# A minibinder on the helical face of an ArsR-type protein

Let's begin with the surface our binder covers. It is largely helical and nonpolar, with polar side chains scattered through it and a loop alongside. It belongs to an HTH arsR-type domain-containing protein from Chloroflexota.

Here is the target: MKRKTIDTVEFAKALADETRQKIMAICCCRELSVNEIVEALDVTQPTVSHHLAILKRAGLVHTERRGKQVLYTLNQESLVDGCCQVAVVFAPEVEVGIRLKE

And here is the starting minibinder, 88 residues long: VKRRRRRRAEEEEEALSEEELELLKILLKMLKMLVKFYGVDAEELLEEVEELEEEIEELSEEEIERLRRLIRKLMKMVPEKMLEKFAQ

In silico complex, binder last:
């Protein structure tokens, strides 16, 4: 119970950054390394790594180790679930439709 | 310019705060991405959202409620499409 409503504000803050939104958009359908994200966004590698750590801590990205590289992809379930929780702030009658348990 | 602070005391408008507006804008961007990504058939709903979004800072109480209804419908449709893909 407490975990599912944890820090909707903090989750929204993880979404609120323009660079993090761009990272999520390009990782939506692809597994990308940090270098590929850097090239796509024209942002420094330390900046990209910083934002990826925030996204990972928020559960918004999956990681998969491939040899020496870590590949990042969007955690679509977490994004949708978190967006539902933010939507409840603005539209309290939103039903959480991803996991309606019996 | 300090005019904006005077209004909160006289009329408890149900208009969104600046922070709420920013969060709402983020939510709408993410919804549009999810709809496109999962191929949700929501073009008419998105057109209504975009019309309201153009004046999002000046929405009336009625328009805000209409936007809430649109958000509720979209948030219901996206998880249904996501679950369909996952079940395949």
């Amino acid at each position: 119970m407490k975990r599912k409503t944890i820090d909707t504000v903090e989750f929204a803050k993880a979404l609120a950054d323009e660079t993090r939104q761009k990272i999520m958009a390009i990782c939506c359908c692809r597994e990308l390394s940090v270098n590929e994200i850097v090239e796509a966004l024209d942002v420094t590698q330390p900046t990209v790594s910083h934002h990826l750590a925030i996204l990972k801590r928020a559960g918004l990205v999956h990681t998969e180790r491939r040899g020496k590289q870590v590949l990042y992809t969007l955690n679509q379930e977490s994004l949708v679930d978190g967006c539902c929780q933010v939507a409840v702030v603005f539209a309290p009658e939103v039903e959480v439709g991803i996991r309606l348990k019996e | 310019v300090k005019r904006r602070r005077r209004r909160r005391a006289e009329e408890e408008e149900e208009a969104l705060s600046e922070e709420e507006l920013e969060l709402l804008k983020i939510l709408l961007k993410m919804l549009k991405m999810l709809v496109k990504f999962y191929g949700v058939d929501a073009e008419e709903l998105l057109e209504e959202v975009e019309e309201l979004e153009e004046e999002i800072e000046e929405l009336s109480e009625e328009e805000i409620e209409r936007l809430r209804r649109l958000i509720r419908k979209l948030m219901k449709m996206v998880p249904e499409k996501m679950l369909e893909k996952f079940a395949q």

However plausible they look, the structures and binding effects here are all computed, not measured. A script chooses the mutations, and each design is compared with the parent sequence, meaning the best one so far. Mutations carry forward only when a design beats that parent. I flag target residues as such; the rest belong to the binder.

## The two contacting helices

We start with L23P, L34E and L83E. In binder helix 1, L23 rests on target A12 and L34 grazes target L79, while L83 in helix 3 has no lasting contact. The design is predicted to bind worse, and it cannot be placed reliably on the target. Proline may disrupt the helix, and glutamate may suit a nonpolar surface poorly.

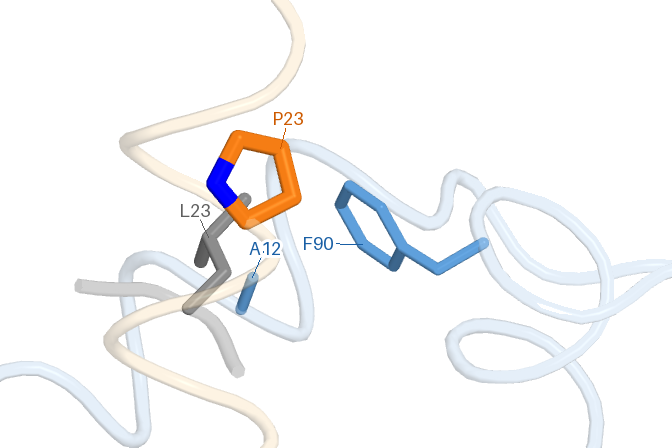
L23P beside target A12 and F90, with the old side chain gray, the new one orange and target residues blue. In every panel, a dashed line is a polar contact in that particular model; only those that persist from model to model count as bonds in the text.

Next come M33F, M82Y and K85R. M33 just reaches target A25, M82 lies on target V80, and K85 has no regular partner. Computed binding goes up, so we keep all three. F33 now meets target Q21, M24 and L79, and Y82 spans target Q76, V80 and I98, while R85 stays free. The two rings probably help by covering more surface.

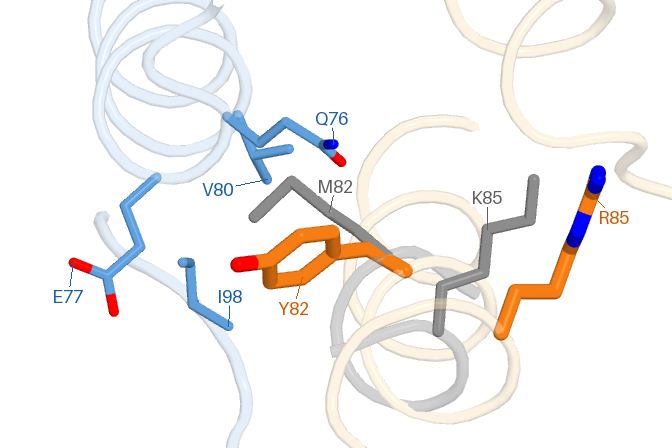
M82Y and K85R near target Q76, E77, V80 and I98, with the old binder laid onto the new pose.

Now take L23E, F33Y, Y38F and I71M. Here L23 touches target V89, F33 holds its new patch, Y38 hydrogen-bonds to target Q76, and I71 touches target F90. This scores below the parent sequence, with no dependable pose. A charge at a nonpolar contact, or the missing hydroxyl at 38, could be responsible.

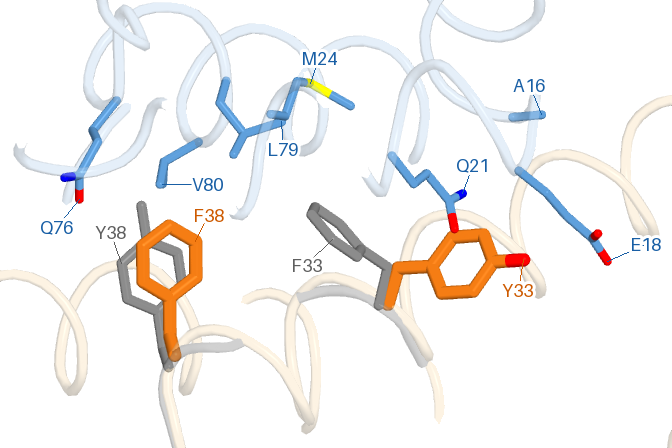
F33Y and Y38F laid onto the earlier pose, near target Q21, M24, Q76, L79 and V80.

I26D comes alone, replacing an isoleucine that lies against target A12, K13 and A16. It is predicted to improve binding and joins the parent sequence. Aspartate keeps the same neighbors. Its negative charge may complement target K13, although no salt bridge appears.

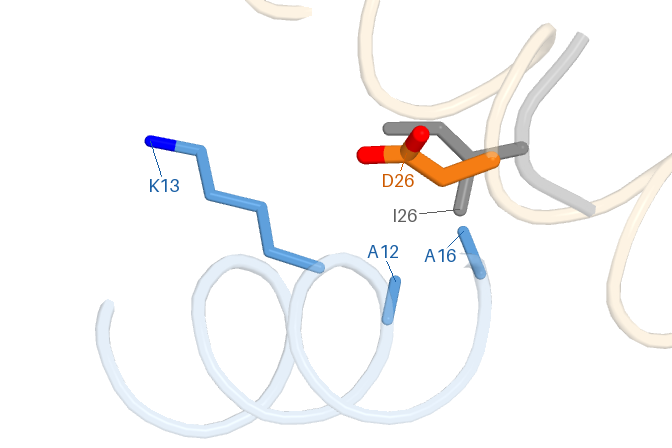
I26D beside target A12, K13 and A16.

Then we have L16F, L27F, F37L and P79K. L16 touches target F90; L27, target V86, A87 and F90; F37, target A25, C28 and L74; and P79, target V80. The design is predicted to bind better, and all four stay. Both new phenylalanines keep the leucines' partners, while L37 retains only target C28. K79 lies on target C84 and hydrogen-bonds to the backbone of target E95 and G97. Fuller packing, those bonds, or removing a proline from helix 3 might each contribute.

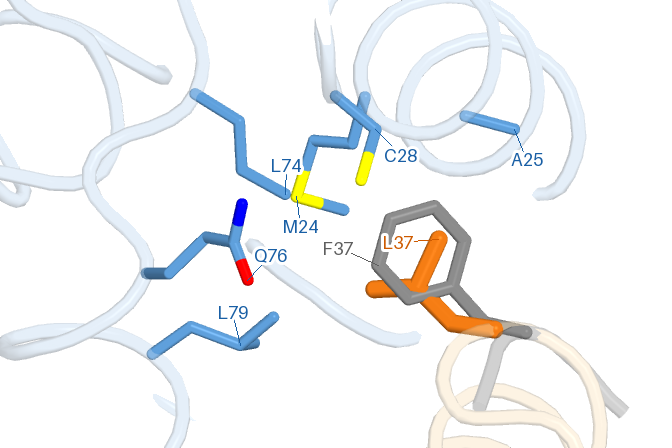
F37L among target M24, A25, C28, L74, Q76 and L79.

## Helix 3 and the patch around target F90

Consider R68Y, R72S, Y82W and F86Y. R68 leans on target F90 and A91, R72 forms a salt bridge with target E93, and Y82 and F86 both touch target Q76. Computed binding goes down. S72 cannot make the bridge, Y68 loses target A91, and W82 and Y86 pick up target E77 while giving up other partners. K79 also loses its bond to target E95, so weakened ties to the target loop are a plausible cause.

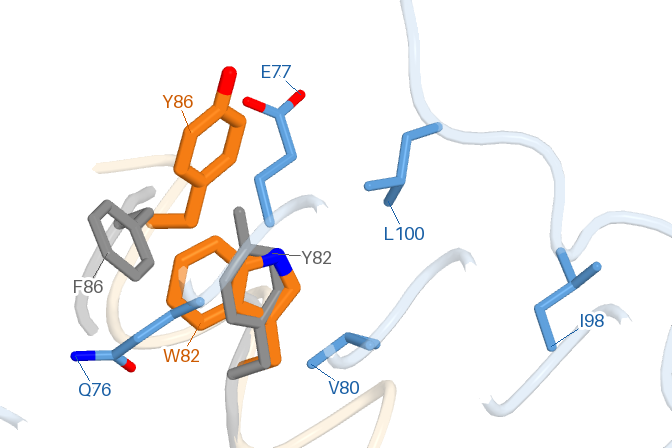
Y82W and F86Y near target Q76, E77, V80, I98 and L100.

E20H, I56A and L83R follow. E20 brushes target F90, I56 sits in a loop without a partner, and L83 skims target I98 and L100. This design scores above the parent sequence and replaces it. H20 settles against target V89, and nearby I71 gains target A87. Since A56 and R83 make no lasting contact, histidine offers the most visible explanation, though we cannot separate the three.

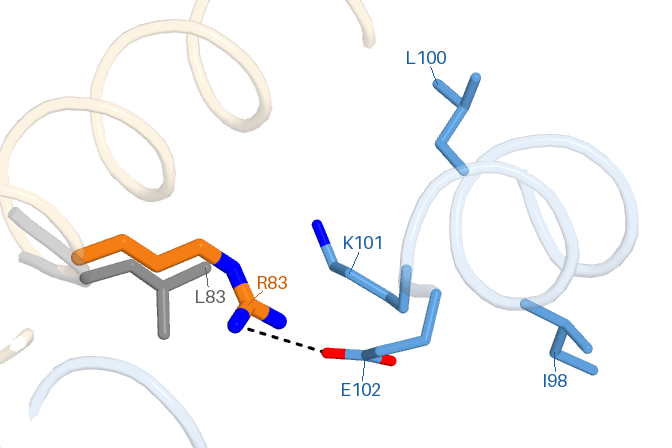
L83R near target I98, L100, K101 and E102.

What about F27Q on its own? The phenylalanine sits against target V86, A87 and F90. The mutation is predicted to impair binding. Glutamine still reaches target V86 and F90 but loses target A87, and a polar amide is probably a poor substitute for a ring in this oily patch.

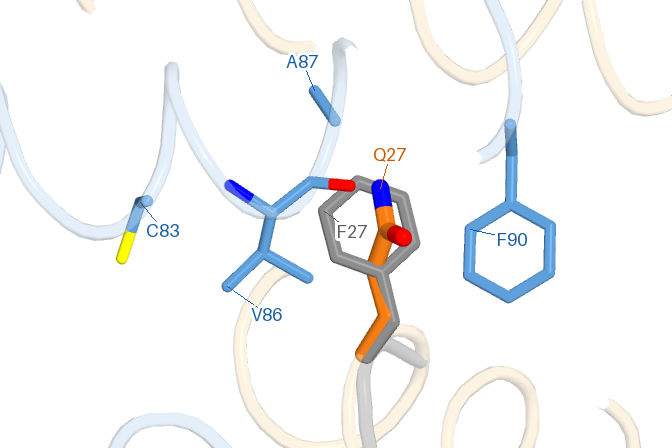
F27Q beside target C83, V86, A87 and F90.

## Helix 2 and the polar positions

E55K reverses a charge on helix 2, where E55 has no steady partner on the target. Computed binding is about unchanged, and the parent sequence stands. Lysine finds no partner either, which likely explains the indifference.

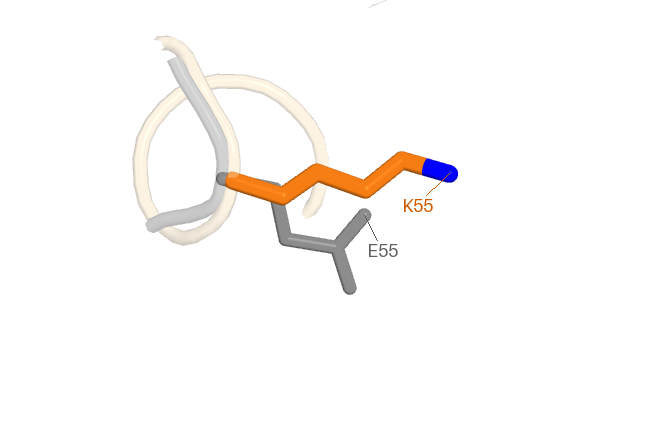
E55K, with no target residue close enough to be drawn.

Now D26N, R72I and F86M. At this point D26 touches target A12 and A16, R72 touches target E93, and F86 touches target Q76. The design scores about level with the parent sequence. N26 keeps both alanines, I72 adds target A91, M86 only grazes target Q76, and R85 loses a hydrogen bond to that glutamine. A negative charge at 26 seems dispensable, unless gains and losses are canceling.

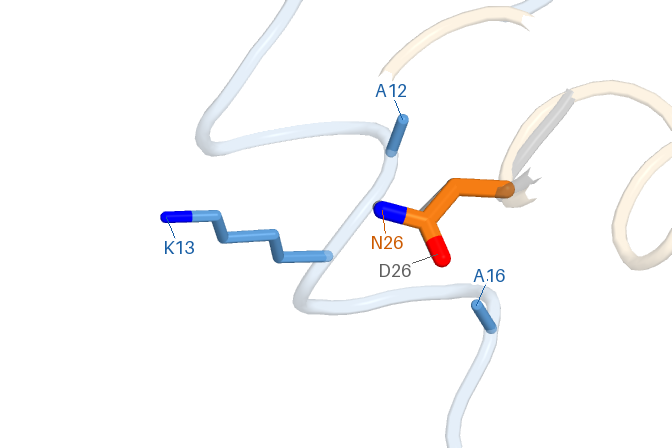
D26N beside target A12, K13 and A16.

The next design combines R4Q, D26K and Y38F. R4 has no regular contact, D26 lies on the same target alanines, and Y38 hydrogen-bonds to target Q76. It is predicted to bind worse. F38 still rests on target Q76 and V80 but cannot form the bond, and K26 now lies against target K13. Either the lost bond or the neighboring positive charges could account for it.

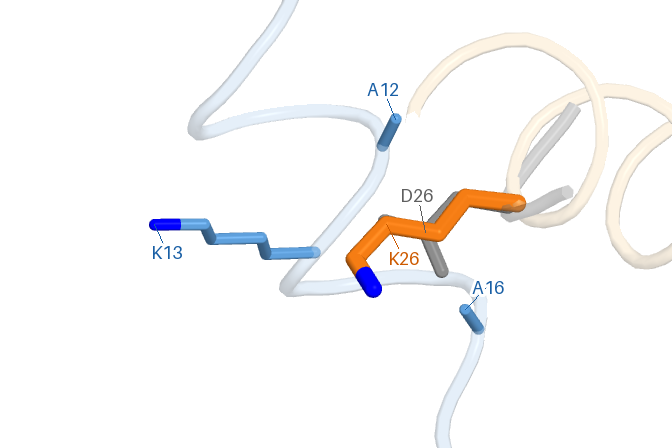
D26K beside target A12, K13 and A16.

## The middle of the interface

Let's turn to H20M, L37I and M75H. H20 touches target V89, L37 touches target C28, and M75 lies across target C83, C84 and A87. Computed binding goes down sharply. M20 moves to target F90, I37 moves to target A25, and H75 keeps only target C84. I suspect that a polar, rigid ring cannot fill the space as flexible methionine does, but the other mutations may share the blame.

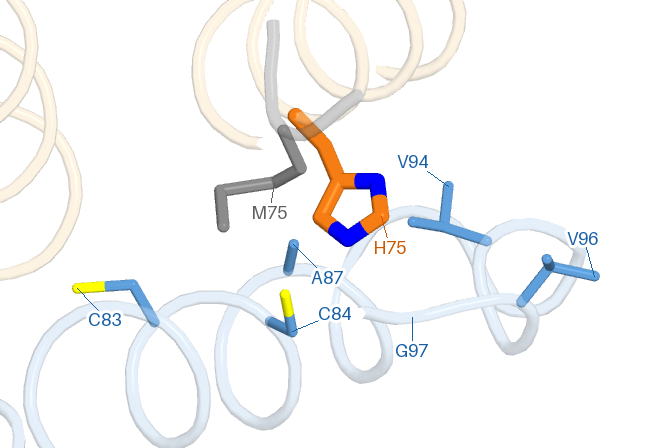
M75H among target C83, C84, A87, V94, V96 and G97.

Here are E19F, F27Y, M30W and F86I. E19 touches target V9, F27 occupies the patch by target F90, and F86 touches target Q76. M30 reaches among target F11, A12, L15, C83 and V86. This scores far below the parent sequence. F19 and I86 lose their contacts, while Y27 adds target C83 and W30 adds target L79. Yet F16, L23 and D26 each lose a partner, suggesting that the extra bulk pushes neighboring parts of the binder away.

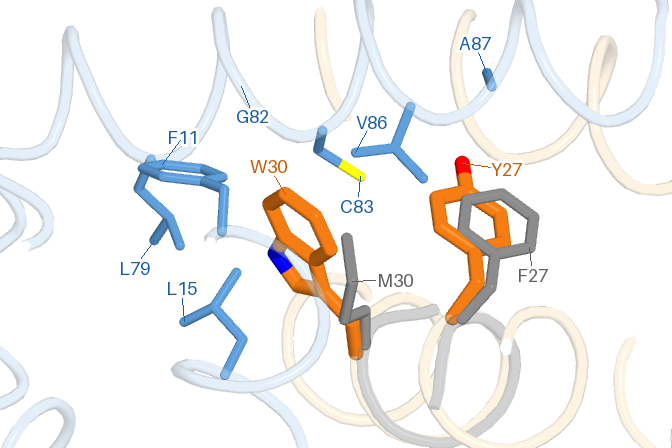
M30W and F27Y among target F11, L15, L79, C83, V86 and A87.

Next we try E14P, E19K, M30V and F86M. E14 is a loop residue with no partner; E19, M30 and F86 have the contacts just described. The set is predicted to improve binding and becomes the parent sequence. P14 stays free, K19 keeps target V9, and M86 keeps target Q76. V30 touches only target L15, while L37 gains target A25. The contacts do not readily explain the improvement, though a smaller residue at 30 may let the helix settle more comfortably.

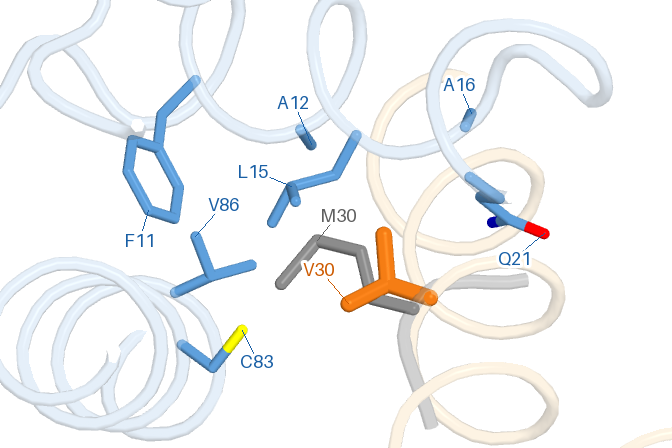
M30V among target F11, A12, L15, C83 and V86.

## Helix 3 and the target's C-terminal loop

Take K29L, L37M, K79A and Y82K. K29 touches target A16 and has a backbone hydrogen bond to target Q21, while L37 rests on target A25 and C28. K79 makes both a salt bridge and a hydrogen bond with target E95, and Y82 covers target Q76, E77 and V80. The design is predicted to bind worse. L29 loses its bond, M37 switches to target L74, and K82 keeps the same neighbors. A79 loses contact altogether, making release of the target loop a likely contributor.

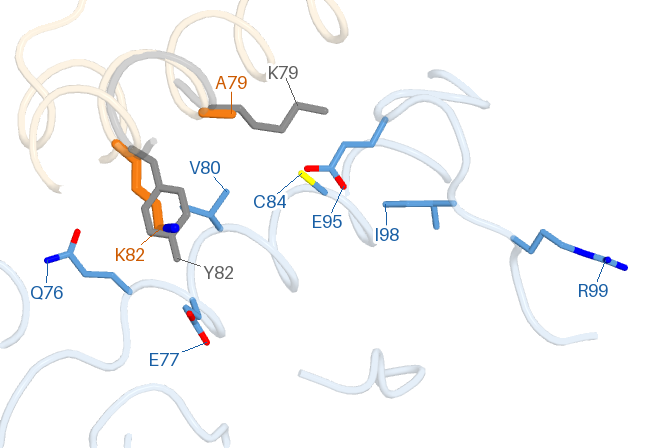
Y82K and K79A near target Q76, E77, V80, C84 and E95.

Then come R68K, M75R, K79E and M86L. R68 touches target A91, M75 spans target C83, C84 and A87, K79 holds target E95, and M86 touches target Q76. Computed binding goes down. K68 adds target F90, but R75 loses target C83 and L86 has no lasting partner. E79 retains only target C84. It may repel target E95, while arginine at 75 brings charge into a nonpolar site.

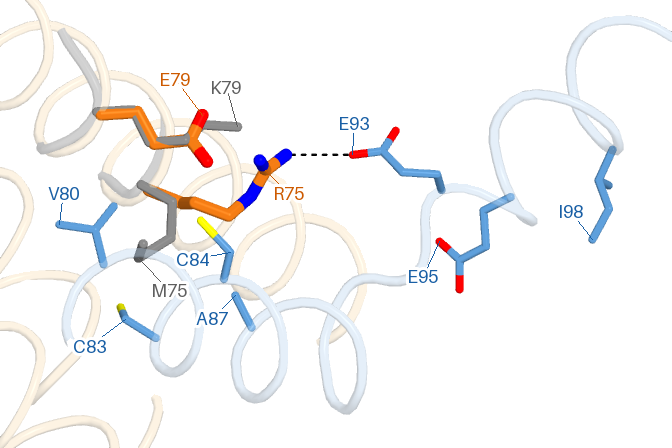
M75R and K79E near target C83, C84, A87, E93 and E95.

## The binder's N-terminal loop and aromatic contacts

Now E12K, H20E, V30I and Y82F. E12 has no partner, H20 touches target V89, V30 touches target L15, and Y82 covers target Q76, E77 and V80. Predicted binding hardly moves, so the parent sequence stays. E20 makes only glancing contact, I30 adds target A12, F82 adds target I98, and K12 is free. Position 30 appears to tolerate isoleucine, and 82 may not need its hydroxyl.

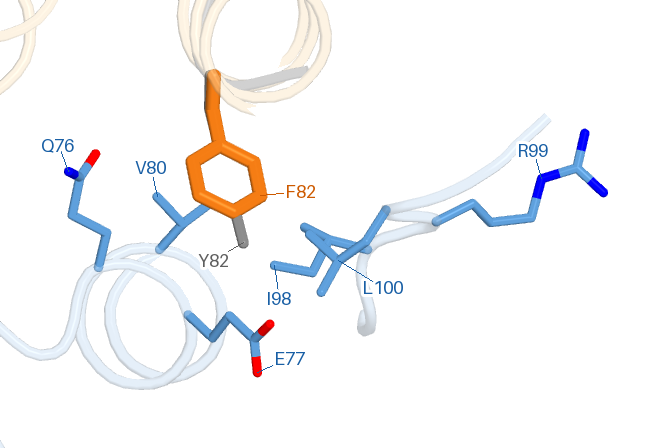
Y82F near target Q76, E77, V80 and I98.

Consider F16W, F33A and I71S. F16 lies on target F90; F33, on target Q21 and M24; and I71, on target A87, F90 and A91. This design is predicted to bind far worse, and its pose shifts. W16 still touches target F90, but A33 loses contact and S71 scarcely reaches target A87. Shrinking nonpolar side chains on both helices probably removes support that holds the binder in place.

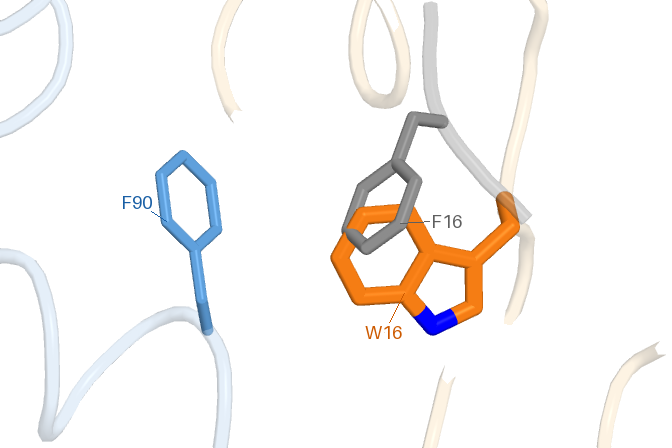
F16W beside target F90, with the old binder laid onto the new pose.

E12G changes a loop glutamate that has no steady contact with the target. It scores about the same as the parent sequence and is not kept. Glycine makes no contact either, so this position probably contributes little to the interface.

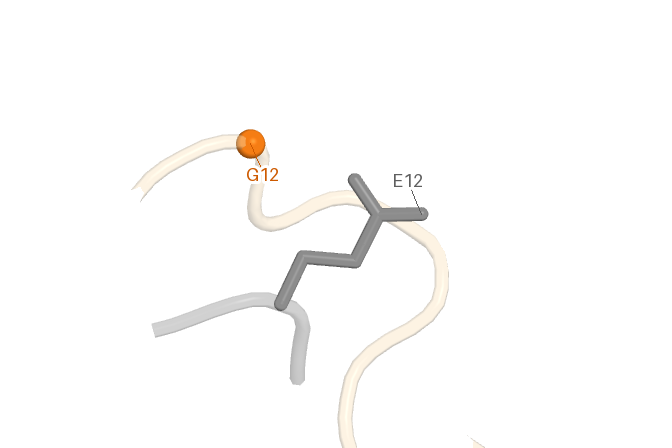
E12G, with the old binder laid onto the new pose and no target residue close enough to be drawn.

## The whole interface

The best design overall is the one that introduces E14P, E19K, M30V and F86M. It inherits L16F, E20H, I26D, L27F, M33F, F37L, I56A, P79K, M82Y, L83R and K85R. It is predicted to bind far better than the start, and its interface is modelled with confidence.

Its sequence is: VKRRRRRRAEEEEPAFSEKHLELLKDFLKVLKFLVKLYGVDAEELLEEVEELEEEAEELSEEEIERLRRLIRKLMKMVKEKYRERMAQ

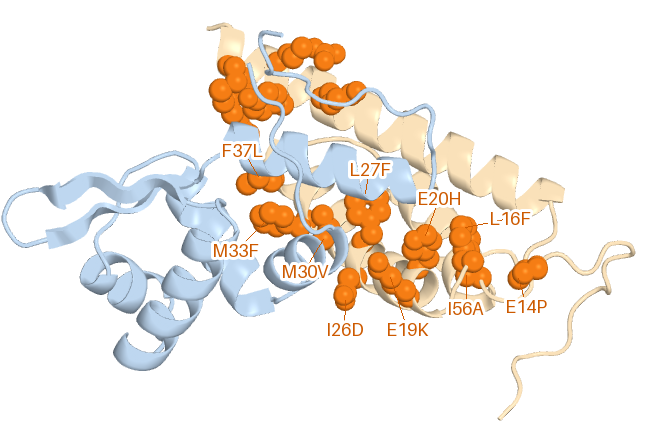
The whole final complex, with the target pale blue, the binder pale orange and side chains that differ from the start as orange spheres.

So what does this target want? The predictions favor nonpolar cover around target V86, A87 and F90, supplied by F16, L23, L24, F27 and I71, with M75 across target C83 and C84. They favor aromatic rings at 33, against target Q21 and M24, and at 82, against target V80. At 30, a compact nonpolar residue such as valine or isoleucine is enough.

Around that packing, they favor aspartate or perhaps asparagine at 26, a tyrosine at 38 that can hydrogen-bond to target Q76, and lysine at 79 facing target E95. R72 pairs with target E93, although a design with isoleucine there holds level. Single mutations support the preferences at 26 and 27; the others are inferences from contacts and combined changes.

The predictions argue against proline or glutamate at 23, polar replacements at 27, 71 and 75, tryptophan at 30, and alanine at 33. They also discourage putting like charges together, as with lysine at 26 or glutamate at 79.